# Fitting a nanobody to a DUF2750 domain-containing protein

The nanobody covers a surface where an exposed strand, a patch of hydrophobic side chains and a helix near the end of the chain come together. That surface belongs to the target, a DUF2750 domain-containing protein from Alteromonadaceae.

Target sequence: MATAIPTDVETLIENIRIEQFWWDGVQIKIPFHCVYACIPNPVADEWKLINGVKVPLIRVDKYLIPLWDPFHQNMSEMPKLAVVISHHKGNQFGLFAYPADHIDEHIMLSYDEWFETQSSFQ

Starting nanobody: QVQLQESGGGLVQAGGSLRLSCAASGSNIRFNRSGWYRQAPGKQRELLASITSGGKTKYADSVKDRFTISRDNAKNTVYLQINSLKPEDTAVYYCNSIYYSEDGIQFDYWGQGTQVTVSS

In silico complex, binder last:
Amino acid sequence: MATAIPTDVETLIENIRIEQFWWDGVQIKIPFHCVYACIPNPVADEWKLINGVKVPLIRVDKYLIPLWDPFHQNMSEMPKLAVVISHHKGNQFGLFAYPADHIDEHIMLSYDEWFETQSSFQ
Amino acid sequence: QVQLQESGGGLVQAGGSLRLSCAASGSNIRFNRSGWYRQAPGKQRELLASITSGGKTKYADSVKDRFTISRDNAKNTVYLQINSLKPEDTAVYYCNSIYYSEDGIQFDYWGQGTQVTVSS
């Protein structure tokens, strides 16, 4: 998770690069700085049973991370791509991967445009 | 798997009306925002209307007097009422629904589209 950006830096940052990919007919959008790696033809080092779902674990650098179906379905075969995502919860760093059928060209959104899509709830 | 299915398109005379529906199936996912787009041959896909989970709506200027977006949360369905139709409204109409995860990841769900053809 990125820390707060000072106001003067925010004023200078016009665009956030957004990575786009598709899995099982759904388009998934992630800020580029949250994408750790994209791995073609991922290979499972291990398989683990997590909440009744058999999840492949893939090796990324020194980490062994879950390749996690965001729709909680069993993976019958390895996907063509794994998009490795970094996240922070508090001070904890973590990696996981989503499968992808293909990656589209990125888009550039303003800071306000990206966060407006997030703030549709009241 | 969540699937969006549009319905309610077809052939209609100019001046007529249609009600398009977009039903979500396969999960009880609660979308943050839903919208209707259209795409005519040779043109770019155009946002027509959007509605948030809280019921706030927005409309493209070109349609705001004729189109009305609404939702039924119990049926997990989004509607587009399209009135006073003109031949230039002929297009494939798509629904789109967006889920935003706690981790800052956006999931865009798209329907396959429904054809609307307006005859003079």

At the start, the binder's third variable loop, CDR3, pairs its backbone with target Gln27 and Lys29, while Lys58 of its CDR2 forms a salt bridge with target Glu116. Numbering runs sequentially along each chain, without an antibody scheme, and residues are the binder's unless marked as the target's. Every structure and change in binding here is computed, not measured. Each trial modifies the best design so far and is compared with it.

## 1. What happens with lysine in place of both Arg30 and Tyr99?

The nanobody is predicted to bind more tightly, and both substitutions are kept. Neither position touches the target consistently, before or after, so direct contacts do not explain the gain. Elsewhere, Trp110 settles against target Trp22 and hydrogen bonds to target Gln27, which Asp108 now also leans on, while Tyr109 leaves target Phe71.

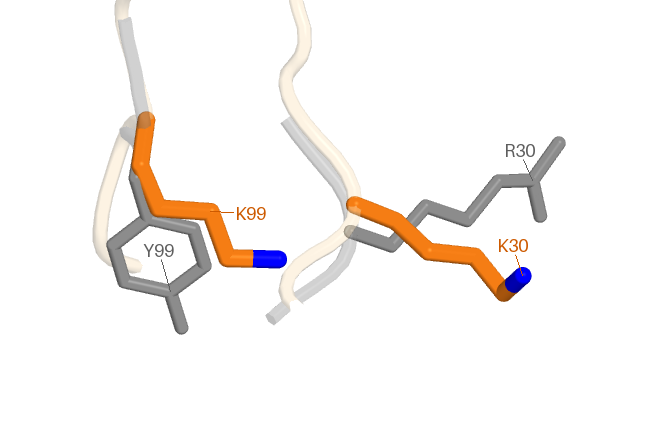
Lysine in place of Arg30 and Tyr99, with old side chains gray and new ones orange; target residues, blue in close-ups, are too distant to appear. These views use one predicted model apiece and draw its polar contacts as dashes; the text follows the consensus of the predictions, so the two can differ.

## 2. What comes of phenylalanine in place of Gly104 and arginine in place of Gln106?

This pair is predicted to bind more tightly and is carried forward. Glycine only grazes the target, whereas the new ring, in a shifted pose, lies against target Pro31, Cys34, Ile85 and His87. Arg106 preserves the backbone hydrogen bond to target Lys29 but brings two positive charges close together. Covering a largely hydrophobic patch plausibly outweighs that repulsion, though neither substitution is tested alone.

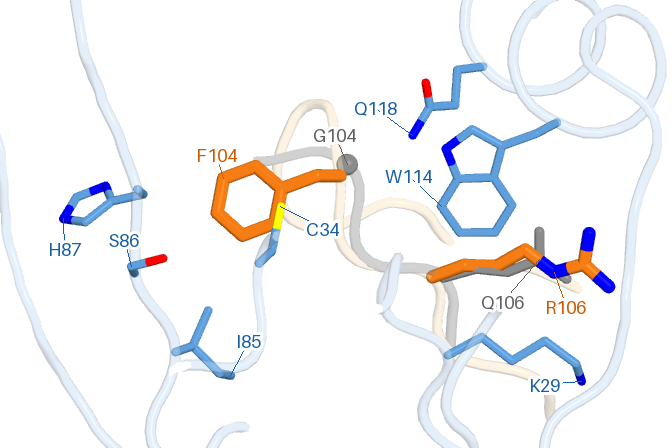
Arginine in place of Gln106 and phenylalanine in place of Gly104, with target Lys29, Cys34, Ile85 and His87.

## 3. How does the design fare with aspartate in place of Asn32 and valine in place of Phe107?

It is predicted to bind much more weakly. Phe107 fills a hydrophobic site made of target Val26, Ile28, Pro70, Phe71 and Tyr98, while the smaller valine just brushes target Val26 and Gln27. Position 32 has no lasting contact in either form, making the missing ring the likelier cause.

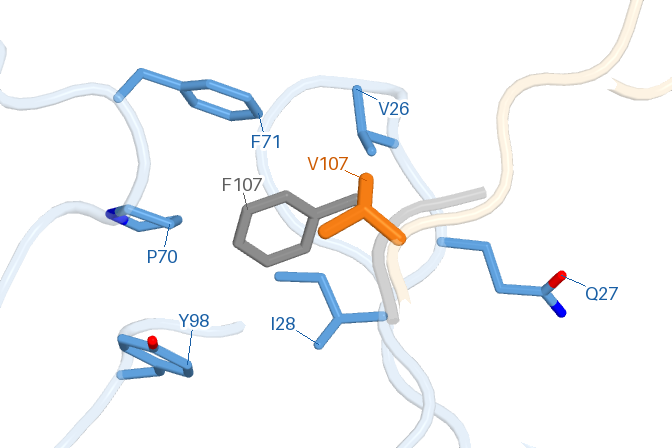
Valine in place of Phe107, with target Val26, Ile28, Pro70, Phe71 and Tyr98.

## 4. What about methionine in place of Phe104, leucine in place of Phe107 and asparagine in place of Asp108?

This variant is predicted to bind far more weakly. Its placement is too uncertain for new contacts to be read. It gives up two rings that cover hydrophobic surface, along with the charge behind Asp108's salt bridge to target Lys29, and any of these losses could matter.

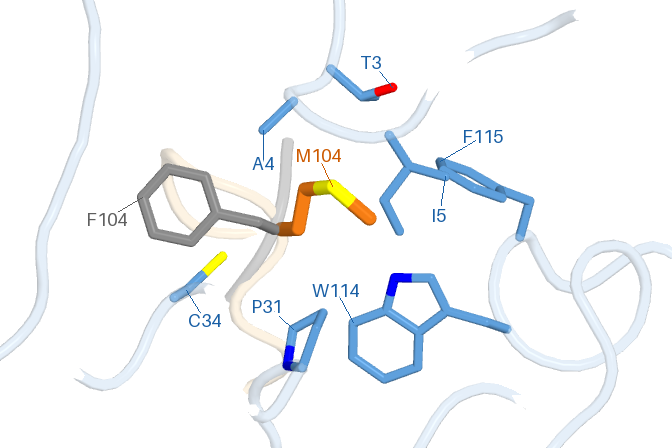
Methionine in place of Phe104, with target Pro31, Cys34, Trp114 and Phe115.

## 5. What follows from aspartate in place of Ser101 and phenylalanine in place of Asp108?

Much weaker binding is predicted, with no reliable pose. Ser101 only skims target Tyr98, but Asp108 pairs with the backbone of target Gln27 and the charge of target Lys29. Phenylalanine cannot form that salt bridge, a plausible cost, although the new charge at 101 may also contribute.

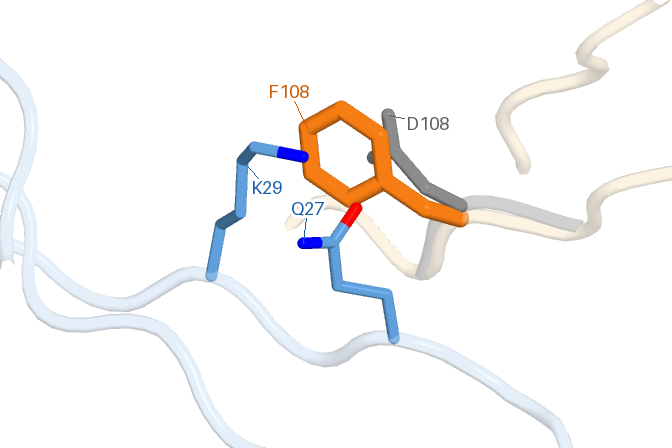
Phenylalanine in place of Asp108, laid onto the earlier design's pose, with target Gln27 and Lys29.

## 6. How does binding respond to serine in place of both Arg33 and Glu102, and proline in place of Asp103?

The design is predicted to bind more tightly and becomes the best design so far. Asp103 hardly reaches target Trp114, whereas Pro103 makes backbone hydrogen bonds to target Trp114 and Gln118. Proline restricts the backbone and may hold the loop in a shape that suits the helix, though the serines could share the credit.

Ser33 retains little of arginine's contact with target Thr117, and position 102 stays clear of the interface. Thr52 gains contact with target Ser120 and Tyr100 with target Trp114, while Phe104 leaves target Ile85.

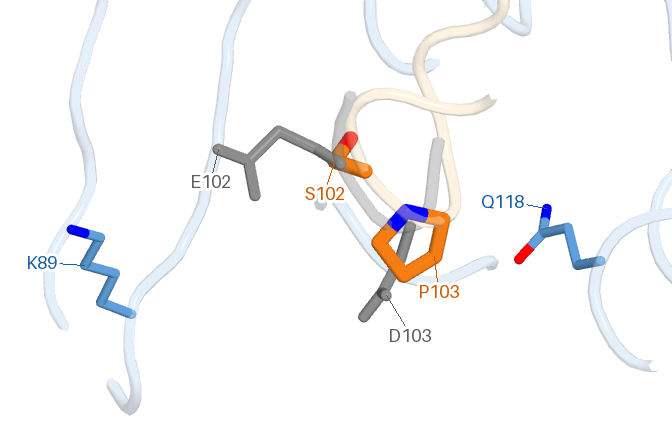
Proline in place of Asp103 and serine in place of Glu102, with target Lys89 and Gln118.

## 7. What is the effect of tyrosine in place of Ser53 and leucine in place of Ile105?

The nanobody is predicted to bind much more weakly. Tyr53 rests on target Ser119 and Ser120, where serine makes little contact, and leucine meets target Ile30 and Tyr98 just as isoleucine does. Gln1 loses its hydrogen bond to target Asp24 and Thr52 leaves target Ser120, but other contacts form, so the size of the drop is unexplained.

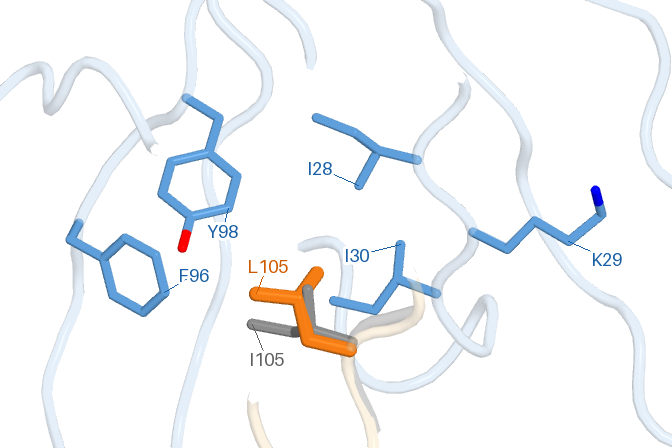
Leucine in place of Ile105, with target Ile28, Ile30, Phe96 and Tyr98.

## 8. What happens with threonine in place of Asn28, arginine in place of Lys30 and glycine in place of Phe104?

This combination is predicted to bind more weakly. Positions 28 and 30 make no regular contact in either design. Phe104, by now seated against target Pro31, Cys34 and Phe115, gives way to a residue with no side chain, and the pose shifts. Uncovering that hydrophobic patch is the most direct explanation.

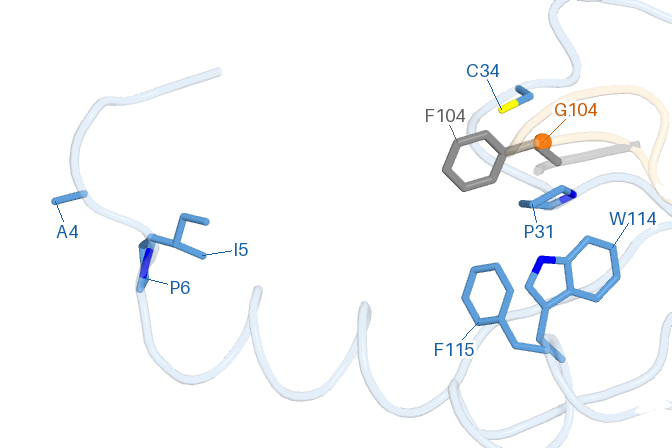
Glycine in place of Phe104, with target Pro31, Cys34, Trp114 and Phe115.

## 9. What about valine in place of Ser53, asparagine in place of Tyr100 and tryptophan in place of Asp108?

Binding is predicted to be far weaker. Trp108 keeps the backbone pairing with target Gln27 but forfeits the salt bridge to target Lys29. Tyr100 lies along target Trp114, Thr117 and Gln118 and hydrogen bonds to the backbone of the first; in the shifted pose, asparagine meets only target Phe121. Position 53 remains peripheral, so the other two substitutions probably matter more.

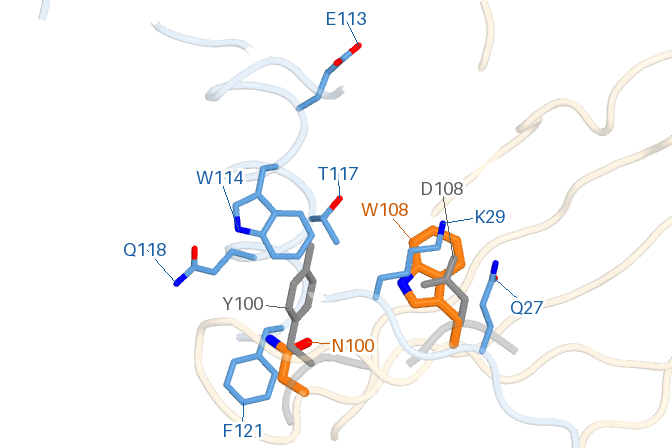
Tryptophan in place of Asp108 and asparagine in place of Tyr100, with target Gln27, Lys29, Trp114 and Phe121.

## 10. How does the design fare with leucine in place of Asn32 and lysine in place of Ser53?

It is predicted to bind more weakly. In the best design so far, Asn32 makes a backbone hydrogen bond to target Ser120 and touches target Phe121; leucine does neither. Lys53 only brushes target Glu116, and as the pose shifts, Lys58 loses its salt bridge to that residue. Together the substitutions appear to loosen the hold on the helix.

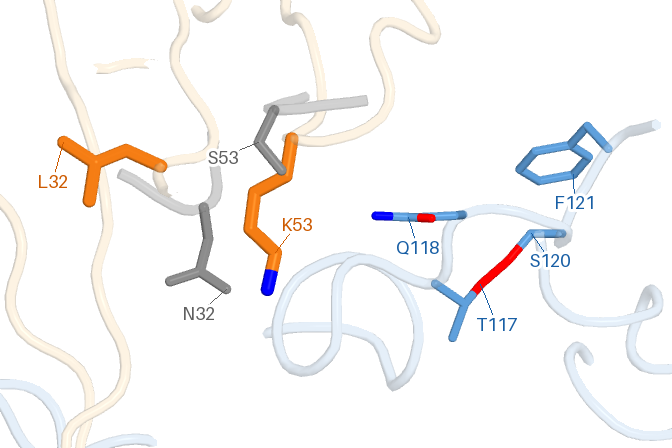
Lysine in place of Ser53 and leucine in place of Asn32, with target Thr117, Ser120 and Phe121.

## 11. What comes of tyrosine in place of Ser101 and leucine in place of Phe107?

The pair is predicted to bind more weakly. Tyr101 gains contact with target Pro70 and a hydrogen bond to its backbone. Leu107 still meets target Val26 and Ile28 but falls short of target Pro70 and Phe71, and Lys58's salt bridge disappears. The added tyrosine seemingly cannot make up for a partly filled hydrophobic site and the losses elsewhere.

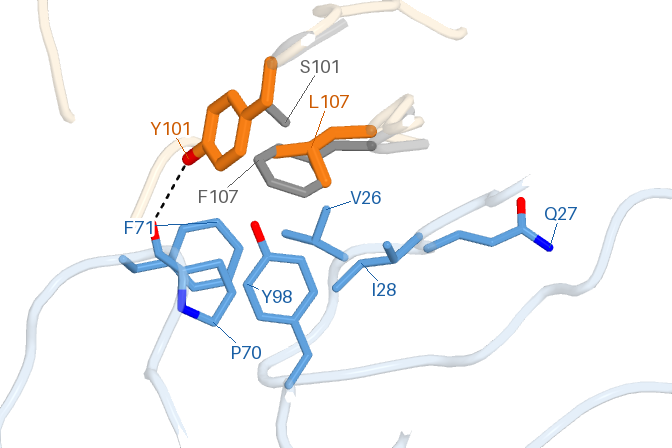
Leucine in place of Phe107 and tyrosine in place of Ser101, with target Val26, Ile28, Pro70 and Phe71.

## 12. What follows from proline in place of Phe31, glycine in place of Phe104 and phenylalanine in place of Asp108?

The variant is predicted to bind much more weakly and cannot be placed with confidence. Phe31 has only a glancing contact with target Phe121, although proline could reshape CDR1. The other substitutions remove the ring over target Pro31, Cys34 and Phe115 and the charge facing target Lys29, both plausible costs.

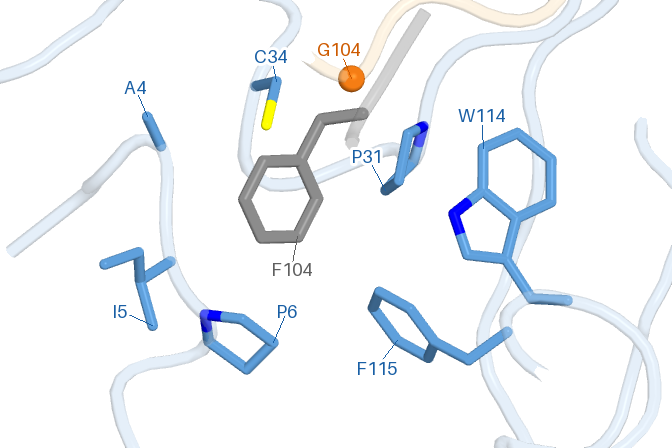
Glycine in place of Phe104, laid onto the earlier design's pose, with target Pro31, Cys34 and Phe115.

## 13. How does binding respond to isoleucine in place of Tyr100 and leucine in place of Phe104?

The prediction is weaker binding. Ile100 loses tyrosine's hydrogen bond and scarcely reaches target Thr117. Leu104 holds on to target Pro31 and Cys34 but misses target Phe115, and the pose shifts. Both replacements are hydrophobic, which suggests that reach and shape also count at one or both positions.

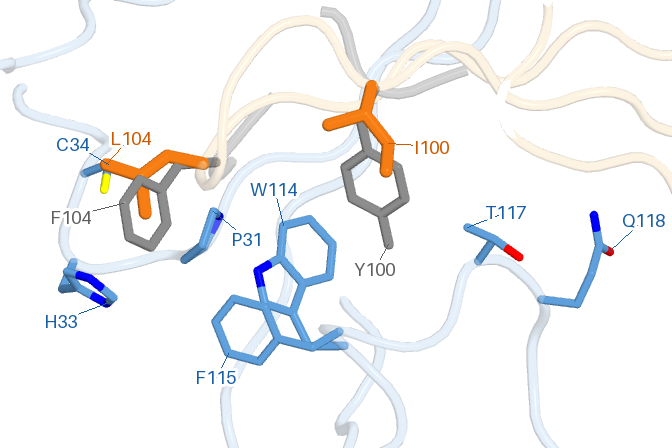
Leucine in place of Phe104 and isoleucine in place of Tyr100, with target Pro31, Cys34, Phe115 and Thr117.

## 14. What happens with tyrosine in place of Ile98, leucine in place of Asp108 and phenylalanine in place of Tyr109?

The nanobody is predicted to bind more weakly, in a different pose. Leu108 pairs with the backbone of target Cys38 instead of target Gln27. The binder's position 98 moves from target Thr117 to target Ala37 and Asp61, and position 109 from target Val26 to target Pro40. Losing the salt bridge to target Lys29 may help dislodge the loop from its original strand.

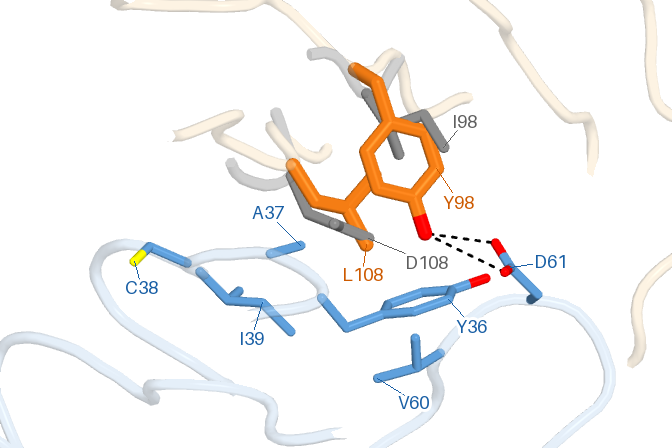
Leucine in place of Asp108 and tyrosine in place of Ile98, with the old binder laid onto the new pose beside target Ala37, Cys38, Ile39 and Asp61.

## 15. What is the effect of methionine in place of Asn32 and histidine in place of Asp108?

This design is predicted to bind far more weakly, and no dependable pose emerges. Histidine offers no negative charge for target Lys29, while methionine puts a longer, nonpolar side chain where Asn32 meets target Ser120 and Phe121. Either substitution could be responsible.

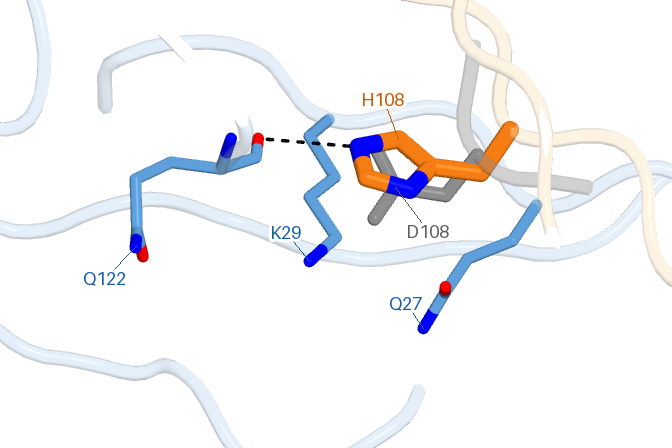
Histidine in place of Asp108, with target Gln27, Lys29 and Gln122.

## 16. What about valine in place of Asn32, asparagine in place of Ser53 and leucine in place of Ser101?

With these three, the nanobody is predicted to bind more weakly. Val32 touches target Thr117 but gives up asparagine's contacts with target Ser120 and Phe121, including the hydrogen bond. Positions 53 and 101 stay on the fringe of the interface, which points tentatively to position 32.

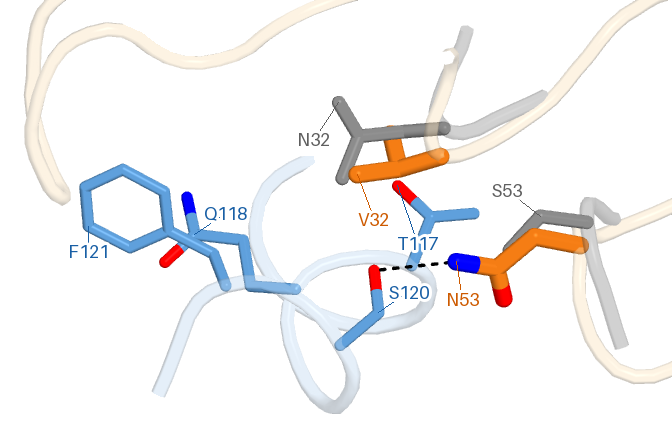
Valine in place of Asn32 and asparagine in place of Ser53, with target Thr117, Ser120 and Phe121.

## 17. What comes of proline in place of Tyr100, serine in place of Pro103 and glycine in place of Phe104?

Much weaker binding is predicted. Positions 100 and 103 lose their hold on the helix around target Trp114 and Gln118, and Gly104 only skims the surface as the pose shifts. Removing two rings and relocating a proline probably changes both the loop's shape and the area it buries.

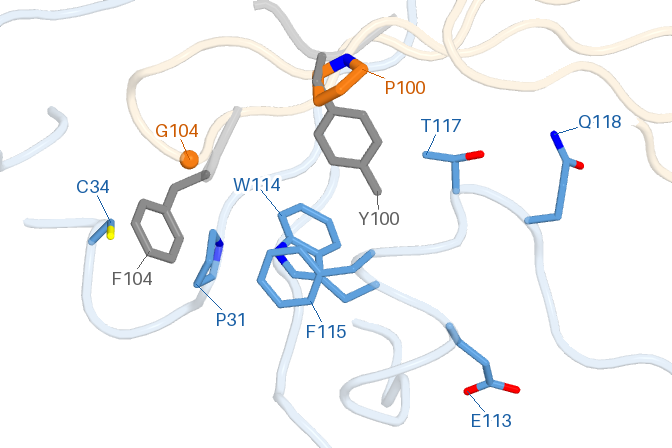
Glycine in place of Phe104 and proline in place of Tyr100, with target Pro31, Cys34, Trp114 and Gln118.

## 18. How does the design fare with arginine in place of Tyr100, valine in place of Ile105 and isoleucine in place of Phe107?

It is predicted to bind much more weakly. In a shifted pose, Arg100 keeps the hydrogen bond to the backbone of target Trp114 but lacks tyrosine's broad contact with the helix. Val105 still meets target Ile30 and Tyr98, whereas Ile107 retains only target Val26. The two lost rings are the likeliest cause.

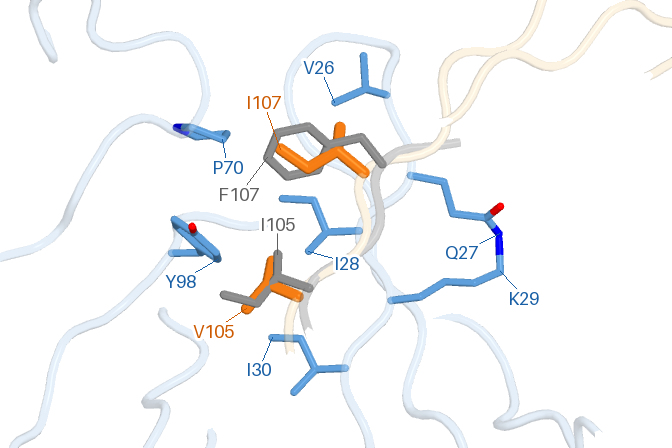
Isoleucine in place of Phe107 and valine in place of Ile105, with target Val26, Ile28, Ile30 and Tyr98.

## Which design is best overall?

The design from trial 6 is best, and is predicted to bind far more tightly than the starting nanobody, with a confidently modelled interface. It carries Lys30 and Lys99 from trial 1, Phe104 and Arg106 from trial 2, and Ser33, Ser102 and Pro103 from trial 6.

Final nanobody: QVQLQESGGGLVQAGGSLRLSCAASGSNIKFNSSGWYRQAPGKQRELLASITSGGKTKYADSVKDRFTISRDNAKNTVYLQINSLKPEDTAVYYCNSIKYSSPFIRFDYWGQGTQVTVSS

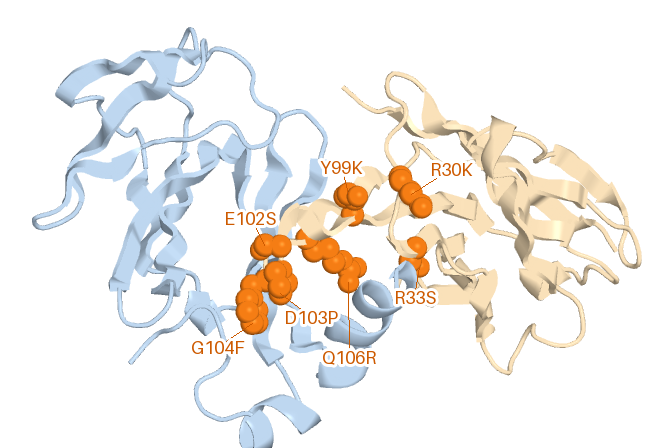
The whole final complex, with the target pale blue, the binder pale orange and side chains that differ from the start as orange spheres.

## What does this target want from a binder?

The predictions favor a CDR3 that pairs its backbone with the target's strand through positions 106 and 108, with aspartate at 108 to meet target Lys29. They also favor three aromatic side chains: Phe107 against target Val26, Ile28, Pro70 and Phe71; Phe104 over target Pro31, Cys34 and Phe115; and Tyr100 along the helix. Ile105 covers target Ile30 and Tyr98, while Pro103, Asn32 and Lys58 support the helix contact with hydrogen bonds and a salt bridge.

The predictions disfavor removing the charge at 108, exchanging any of the three rings for a nonaromatic residue, making position 32 hydrophobic or enlarging Ser53. Because every trial combines substitutions, these preferences are inferred from recurring patterns, with no single residue's contribution isolated.